Nanobody mutations at the surface of an XRE family regulator

The target is an XRE family transcriptional regulator from Enterobacterales. The site the nanobody covers is mostly helical and brings together residues from near the N-terminus and from the second half of the chain.

Target sequence: MTGYELRLWRKGMNWSSDRAAEELGVSLRTWKVYEKSEKVSRVVELATVTLSIAAAVPSFGHRKTTKEKIITMIQTLTGAAGLIGRR

Starting nanobody: DVQLVESGGGLVQAGGSLRLSCAASGFADLFQYMYWGRQAPGKGREWVSGINVDQGLTAYASSVKGRFTISRDNAKNTLYLQMNNLKPEDTALYYCARGPTFYPEAAYWGQGTQVTVSS

Predicted structure:
């Protein structure tokens, strides 16, 4: 994950830089450094997976949302971070 | 089985317009983010424009803001990119994507459609 891709992720969350810094427990200055980096740390990448899942939880209760759909979405996010497919 | 099929590319003169289409199928509703990327010869892939289909949130790269418009037909599961005032630097292979975020590595990608803008 590059810093530019982190910015795309944040825009998708509809978050300001201030909000994103708060959610990661870092200063605004530190967050801005992350977005300018060629590559973010694995810790930051894993934080985006956690925050993405947390943001999606309200949608899991919708009547059209099945267990299979939830599993697929979580596996797609965790797979992109290499949690399952890294080996 | 998920599928993304791009269409609407072609050859156009500078200042012209094209409308790209992307037909999406097989995706779960939780894959709420659809977007366009492009890759010009000798360059890396560039993120162009995206939409959150649930909230209607749209975003544009600065290089295309004001010229390109992203939209979606929910009934047909089809993503569009209206490209106006095209420039030679817009020449690229245009890819459609869908995923659970705007992060490209968490997305499914189509094969792309070629756009060529002559001067």

Numbering is sequential along each chain and follows no antibody scheme. All structures and binding effects described here come from computational prediction, and none is measured.

One part of the target site includes Glu5, Leu8, Trp9, Lys11, Gly12 and Asn14. Another offers a largely nonpolar surface around Phe60, Ile70, Met73, Thr76 and Leu77. The nanobody's CDR2 loop meets the first, CDR1 lies mainly on the second, and CDR3 reaches both. Each candidate is made from and compared with the reference, the best design so far, which is initially the starting nanobody.

1. The mutation p.Phe31Thr replaces a CDR1 ring that rests on target Thr72, Met73 and Thr76. Predicted affinity decreases sharply, and no reliable binding pose emerges. Threonine is probably too small and polar to cover this stretch of helix as phenylalanine does.

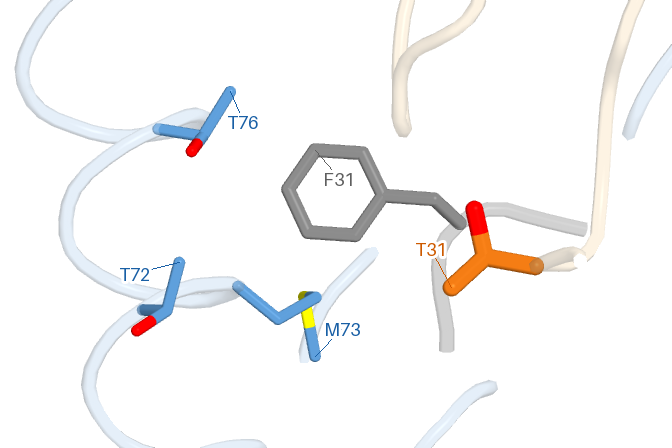
The p.Phe31Thr candidate is laid onto the reference pose, with the old side chain in gray, the new one in orange, and target Thr72, Met73 and Thr76 in blue. In every panel, a dashed line is a polar contact in that particular model; a bond that most other predictions lack is treated as absent in the text.

2. In p.Ala28Ser, a hydroxyl is added to a CDR1 residue lying against target Lys69. The change is predicted to be advantageous, and this candidate becomes the reference. Ser28 still touches Lys69, while binder Leu30 loses contact with target Thr65. A polar group may suit the lysine's surroundings, but the contacts do not explain the gain.

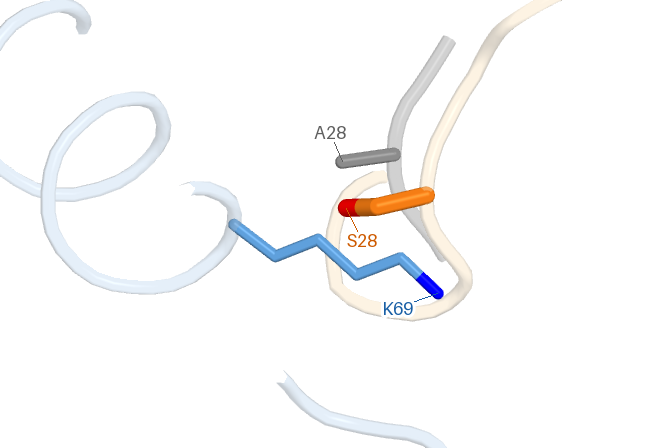
The p.Ala28Ser mutation is shown beside target Lys69.

3. CDR3 residue Glu105 only grazes target Ala80 and Arg86, and p.Glu105Tyr exchanges its charge for an aromatic ring. Predicted affinity decreases. Tyr105 hydrogen-bonds to target Glu45 and rests on Ala80, but the pose shifts. CDR1 gains contacts with target His62, Lys64 and Lys69, while binder Phe31, Tyr103 and Pro104 lose theirs with target Thr76, Glu45 and Leu8, respectively. The new interactions apparently fail to repay those displaced.

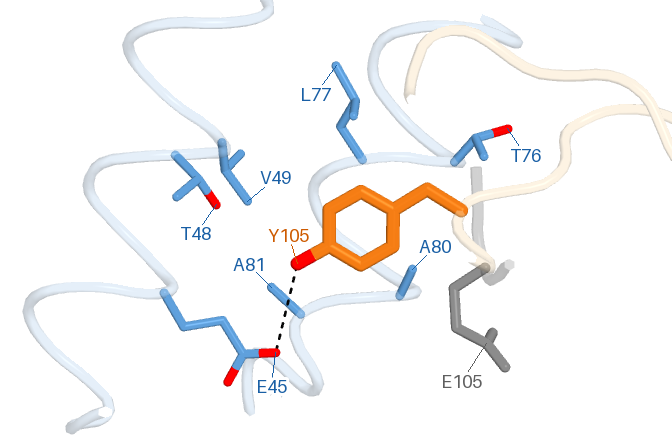
With the old binder laid onto the new pose, p.Glu105Tyr appears among target residues including Glu45, Leu77 and Ala80.

4. The candidate p.Tyr33Asp + p.Gln55Gly alters two loops. In CDR1, Tyr33 lies against target Gly12 and hydrogen-bonds to its backbone, whereas Gln55 in CDR2 has no consistent partner. The pair is predicted to be severely damaging, leaving no trustworthy pose. A carboxylate near the target backbone or a more flexible CDR2 could be responsible, and the two effects cannot be separated.

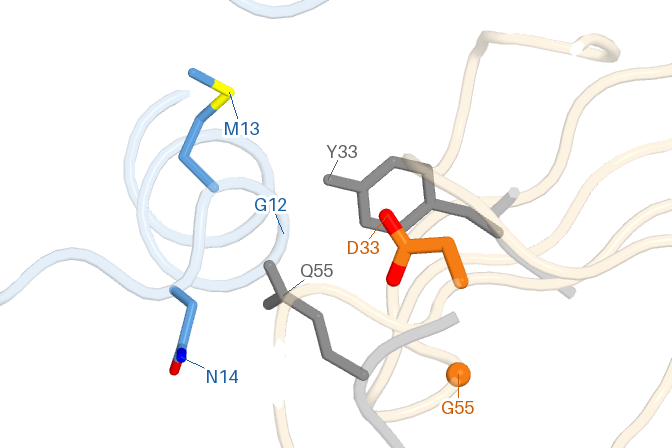
The p.Tyr33Asp + p.Gln55Gly pair is drawn with target Gly12, Met13 and Asn14.

5. With p.Pro104Tyr, a large aromatic residue replaces the CDR3 proline touching target Leu8. This is predicted to be damaging. Tyr104 merely brushes target Glu5, and the nanobody moves, gaining contacts with target His62, Thr65 and Lys69 but giving up others with Ser59, Thr76 and Asn14. Proline may hold the loop in a shape that seats the rest of the interface.

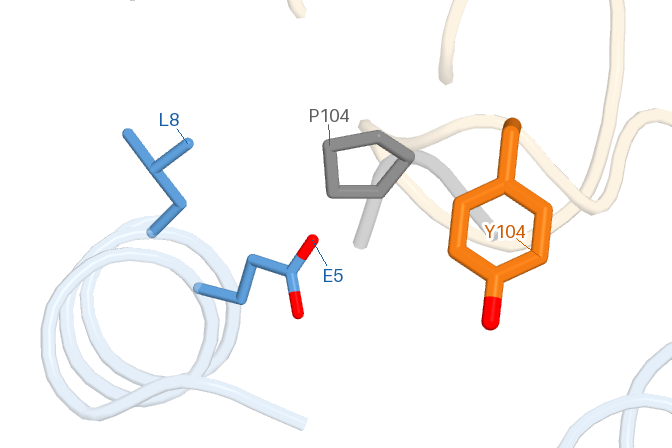
Target Glu5 and Leu8 accompany p.Pro104Tyr in this view.

6. In p.Gln55Asn + p.Ala106Phe, a CDR2 residue with no stable contact is shortened, and a CDR3 alanine at the fringe of target Thr76, Leu77 and Ala80 is enlarged. Predicted affinity decreases. Asn55 finds no partner, although Phe106 settles against target Val49 and Leu77 and binder Leu30 regains target Thr65. These added contacts do not account for the decline, which cannot be assigned to either mutation alone.

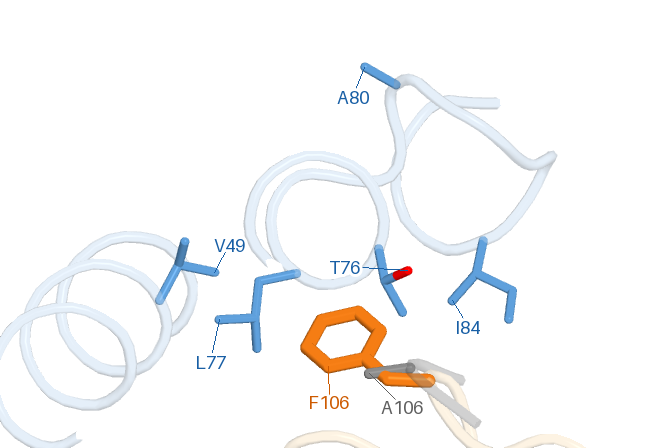
The p.Ala106Phe mutation is shown with target Val49, Thr76, Leu77, Ala80 and Ile84.

7. Tyr103 in CDR3 touches target Met1 and Glu5 and hydrogen-bonds to Glu45, and p.Tyr103Asn substitutes a small amide. The mutation is predicted to be tolerated, with no clear change, so the reference stays. Asn103 hardly reaches Met1 and Glu5, while binder Leu30 and Glu105 pick up target Thr65 and Glu5, respectively. Either the tyrosine contributes little or these gains compensate for it.

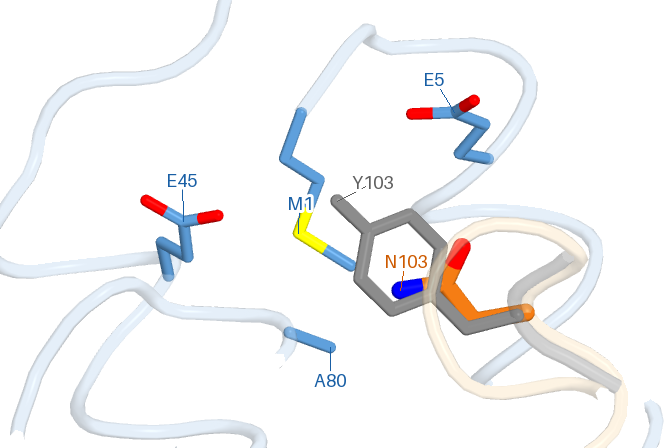
The p.Tyr103Asn mutation appears with target Met1, Glu5, Glu45 and Ala80.

8. The mutation p.Phe31His puts an imidazole in place of the phenyl ring that covers target Thr72, Met73 and Thr76. A large decrease in predicted affinity follows, and the nanobody cannot be placed with confidence. Taken with the threonine result, this suggests that the position needs a sizeable hydrophobic surface, which a smaller, polar ring does not supply.

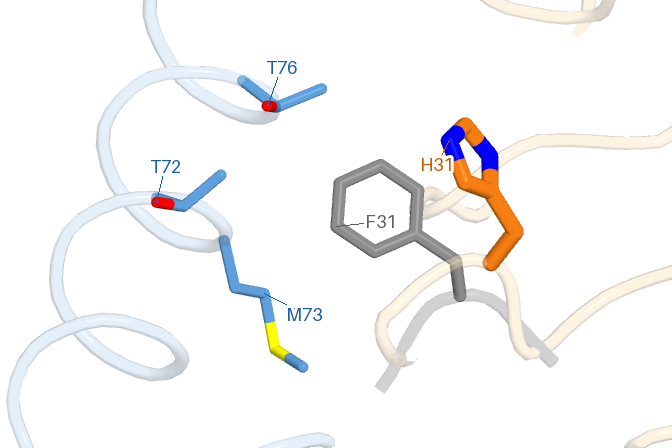
Target Thr72, Met73 and Thr76 are drawn around p.Phe31His.

9. The candidate p.Phe31His + p.Leu57Asp changes the same ring over target Thr72, Met73 and Thr76, along with a CDR2 leucine touching target Gly12 and Asn14. The combination is predicted to be strongly damaging, again without a dependable pose. Since histidine at 31 is enough to produce such a result, little can be learned about aspartate at 57.

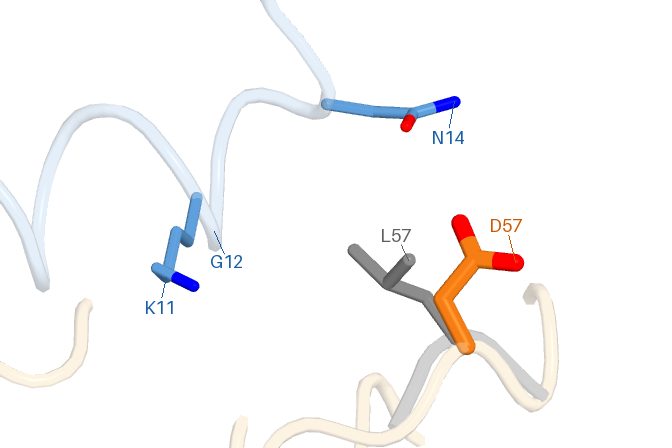
With the candidate laid onto the reference pose, p.Leu57Asp is shown near target Lys11, Gly12 and Asn14.

10. In p.Pro104Glu, the proline against target Leu8 becomes a flexible, acidic residue. Predicted affinity decreases. Glu104 touches target Ala80 and sits near the negative charge of Glu5. The pose shifts, and CDR1 trades packing on target Ser59, Lys69 and Thr76 for a contact with Lys64 and hydrogen bonds to His62 and Lys69. Repulsion may contribute, but neutral tyrosine also shifts the pose, so loss of proline's shape is the likelier common cause.

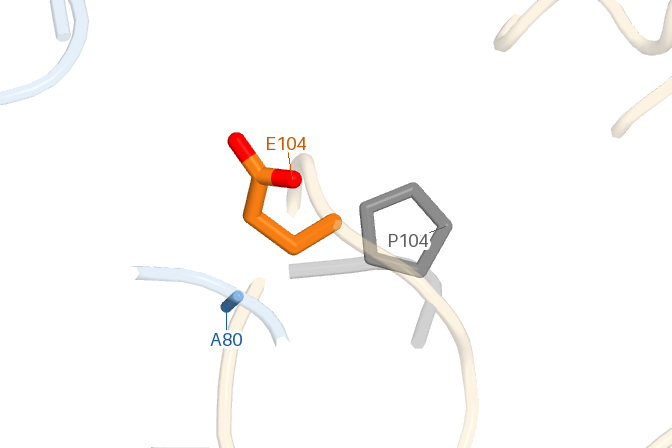
The p.Pro104Glu mutation is drawn with target Ala80, the old binder laid onto the new pose.

11. Both mutations in p.Tyr103His + p.Ala106Thr fall in CDR3. Tyr103 contacts target Met1, Glu5 and Glu45, and Ala106 skims target Thr76, Leu77 and Ala80. Together they decrease predicted affinity greatly, and the complex has no convincing arrangement. The tolerance of asparagine at 103 casts some suspicion on the branched threonine at 106, but histidine could have its own cost.

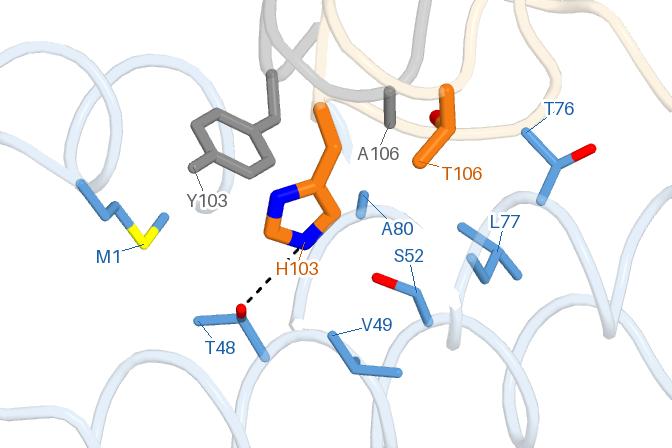
The p.Tyr103His + p.Ala106Thr pair appears with target residues including Met1, Thr76, Leu77 and Ala80.

12. The candidate p.Tyr33Ala + p.Leu57Asn removes the tyrosine that touches and hydrogen-bonds to target Gly12, and puts an amide where leucine meets target Gly12 and Asn14. Predicted affinity increases, and both mutations enter the reference. Ala33 makes no lasting contact, while Asn57 hydrogen-bonds to the backbone of target Lys11 and still touches Asn14. Binder Asn52 now bonds to the Gly12 backbone, and binder Gln55 to Asn14. Elsewhere, binder Leu30 regains target Thr65 and binder Pro104 leaves target Leu8. Removing the bulky ring may let CDR2 form this polar network, though neither mutation is tested alone.

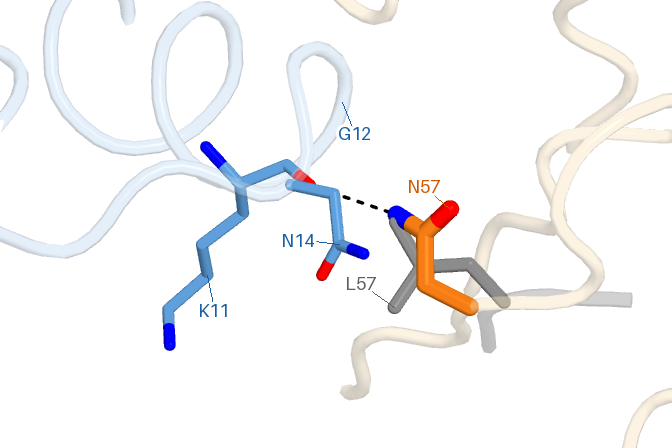
The p.Leu57Asn mutation is shown beside target Lys11, Gly12 and Asn14.

13. With p.Asn57His, a ring replaces the amide that bonds to the backbone of target Lys11 and touches Asn14. Predicted affinity is essentially unchanged, and the reference keeps asparagine. His57 preserves both interactions and adds a bond to the target Gly12 backbone, but binder Asn52 and Gln55 lose their bonds to the target. Binder Pro104 also exchanges target Glu5 for Leu8. The gains and losses seem to cancel.

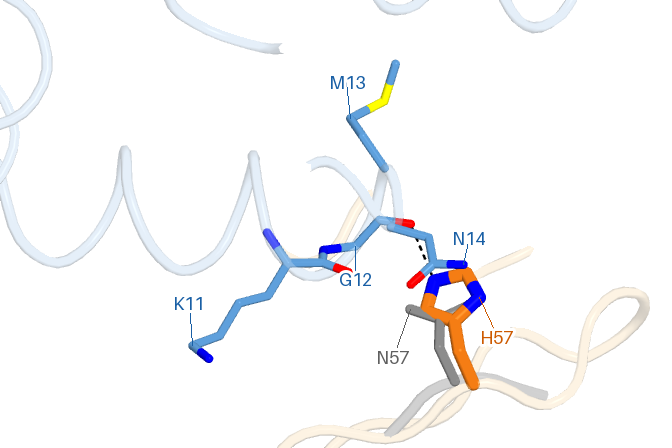
Target Lys11, Gly12, Met13 and Asn14 are drawn with p.Asn57His.

14. Leu30 in CDR1 sits among target Ser59, Phe60, Thr65, Lys69, Ile70 and Met73, and p.Leu30Phe makes it larger and aromatic. The mutation is predicted to be advantageous and is carried into the reference. Phe30 keeps all those neighbours and also reaches target Ala56, which suggests that it fills a mostly hydrophobic pocket more completely.

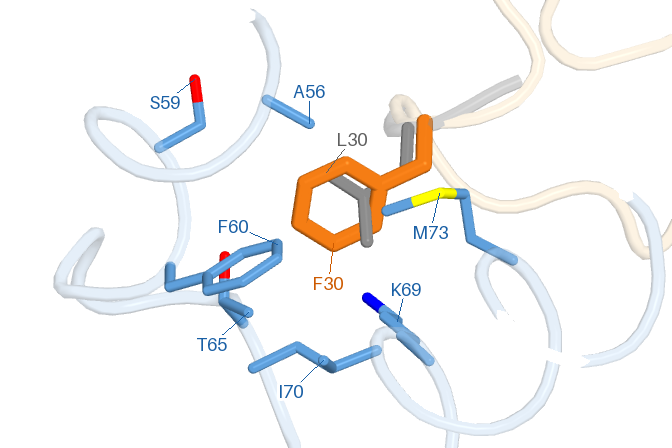
The p.Leu30Phe mutation appears among target residues including Ala56, Phe60, Ile70 and Met73.

15. In p.Ala59Ser, a CDR2 alanine resting against target Lys11 acquires a hydroxyl. Predicted affinity decreases. Binder Ser59 only grazes that lysine, binder Pro100 loses target Met73, and binder Pro104 moves from target Glu5 to Leu8. A plain methyl group probably suits the hydrocarbon portion of the lysine better.

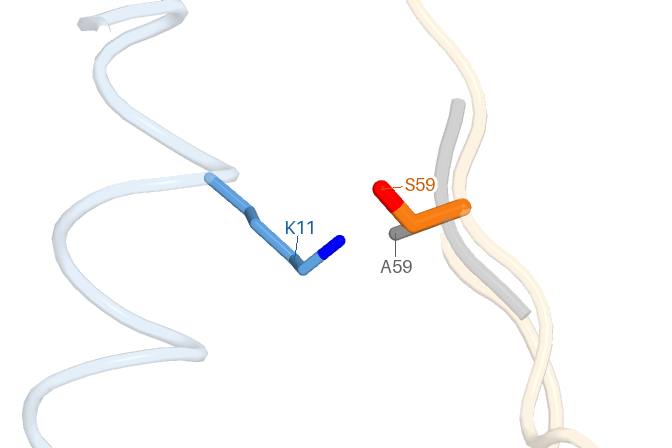
The p.Ala59Ser mutation is shown next to target Lys11.

16. The mutation p.Gln32Pro affects a CDR1 residue with no persistent target contact. Predicted affinity increases, making this candidate the reference. Pro32 has no steady partner either, so contacts offer no explanation. Proline restricts the backbone and may help hold the neighbouring Phe30 and Phe31 in position.

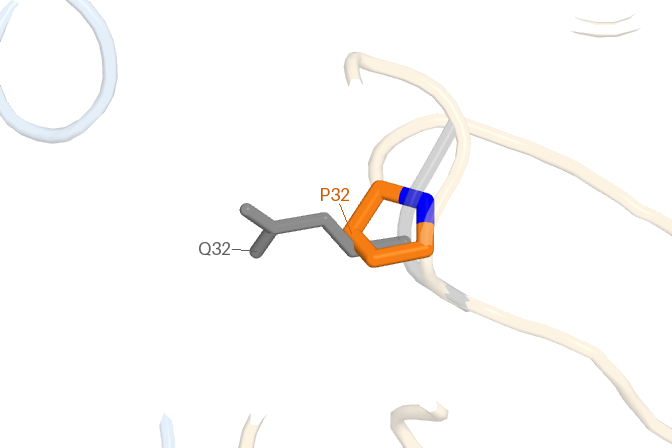
The p.Gln32Pro mutation is shown with no target residue close enough to draw.

17. In p.Asn57Gln, the side chain that bonds to the backbone of target Lys11 and touches Asn14 grows by one methylene. This is predicted to be highly damaging. Gln57 still meets Asn14 but loses the hydrogen bond, and binder Pro100 parts from target Met73. Asparagine and histidine both make that bond and fare alike, so the placement of the polar group appears to matter more than keeping an amide.

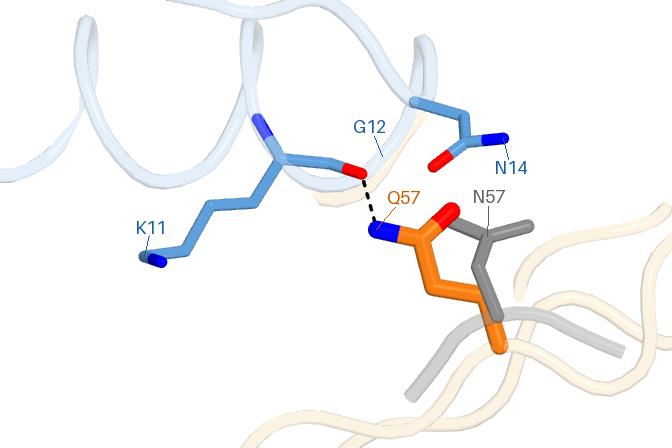
Target Lys11, Gly12 and Asn14 appear alongside p.Asn57Gln.

18. Phe102 in CDR3 lies across target Leu8, Lys11 and Gly12, and p.Phe102Leu substitutes another hydrophobic residue. Predicted affinity decreases steeply, and no credible pose remains. Glycine has no side chain and leaves an open patch on the helix, which a flat ring probably covers better than branched leucine.

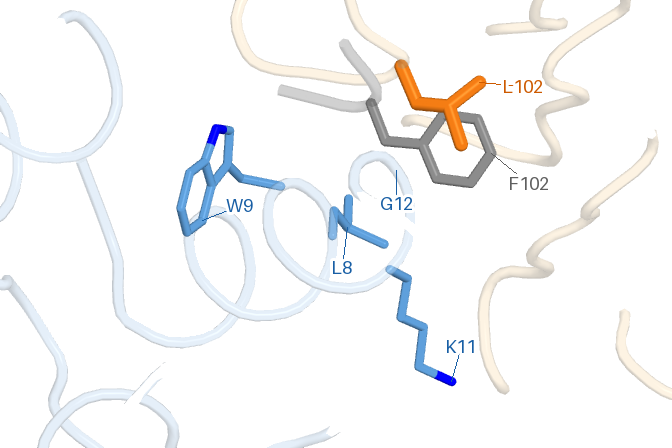
The p.Phe102Leu mutation is drawn with target Leu8, Trp9, Lys11 and Gly12.

The best design overall is candidate 16, which carries p.Ala28Ser + p.Leu30Phe + p.Gln32Pro + p.Tyr33Ala + p.Leu57Asn. Its predicted affinity is far higher than that of the starting nanobody, and its interface is modelled with confidence.

Final sequence: DVQLVESGGGLVQAGGSLRLSCAASGFSDFFPAMYWGRQAPGKGREWVSGINVDQGNTAYASSVKGRFTISRDNAKNTLYLQMNNLKPEDTALYYCARGPTFYPEAAYWGQGTQVTVSS

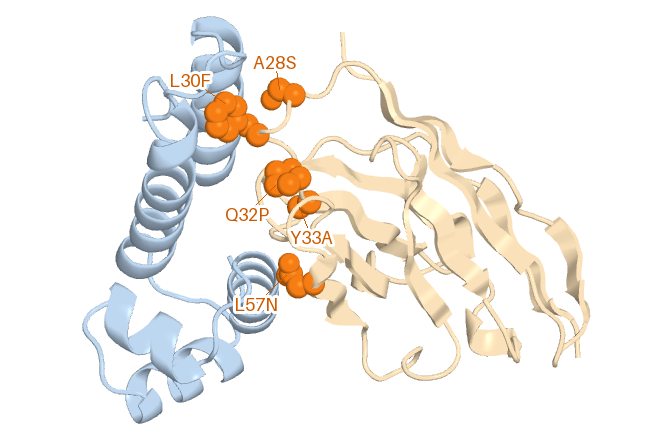
The whole final complex shows the target in pale blue and the binder in pale orange, with side chains that differ from the start as orange spheres.

Against this target, the predictions favor phenylalanine at binder positions 30, 31 and 102. Phe30 fills the pocket lined by target Ala56, Phe60 and Ile70, Phe31 covers the target helix around Met73, and Phe102 lies over target Leu8 and Gly12. Binder Trp47, Pro100 and Thr101 add packing, although their importance is untested.

Near target Lys11 to Asn14, the predictions favor asparagine or histidine at binder position 57, placed to hydrogen-bond to the backbone, in a design with alanine at 33. They also prefer serine at 28, alanine at 59, and proline at 32 and 104, the prolines probably for loop shape. Position 103 accepts asparagine as well as tyrosine.

The changes to avoid, on these predictions, are smaller polar residues at 31, leucine at 102, glutamine at 57 and serine at 59. Tyrosine at 104 or 105 and glutamate at 104 are also disfavored, since their new contacts come with a shifted pose and the loss of existing ones. Aspartate at 33 and larger residues at 106 deserve caution, though they are seen only alongside other mutations.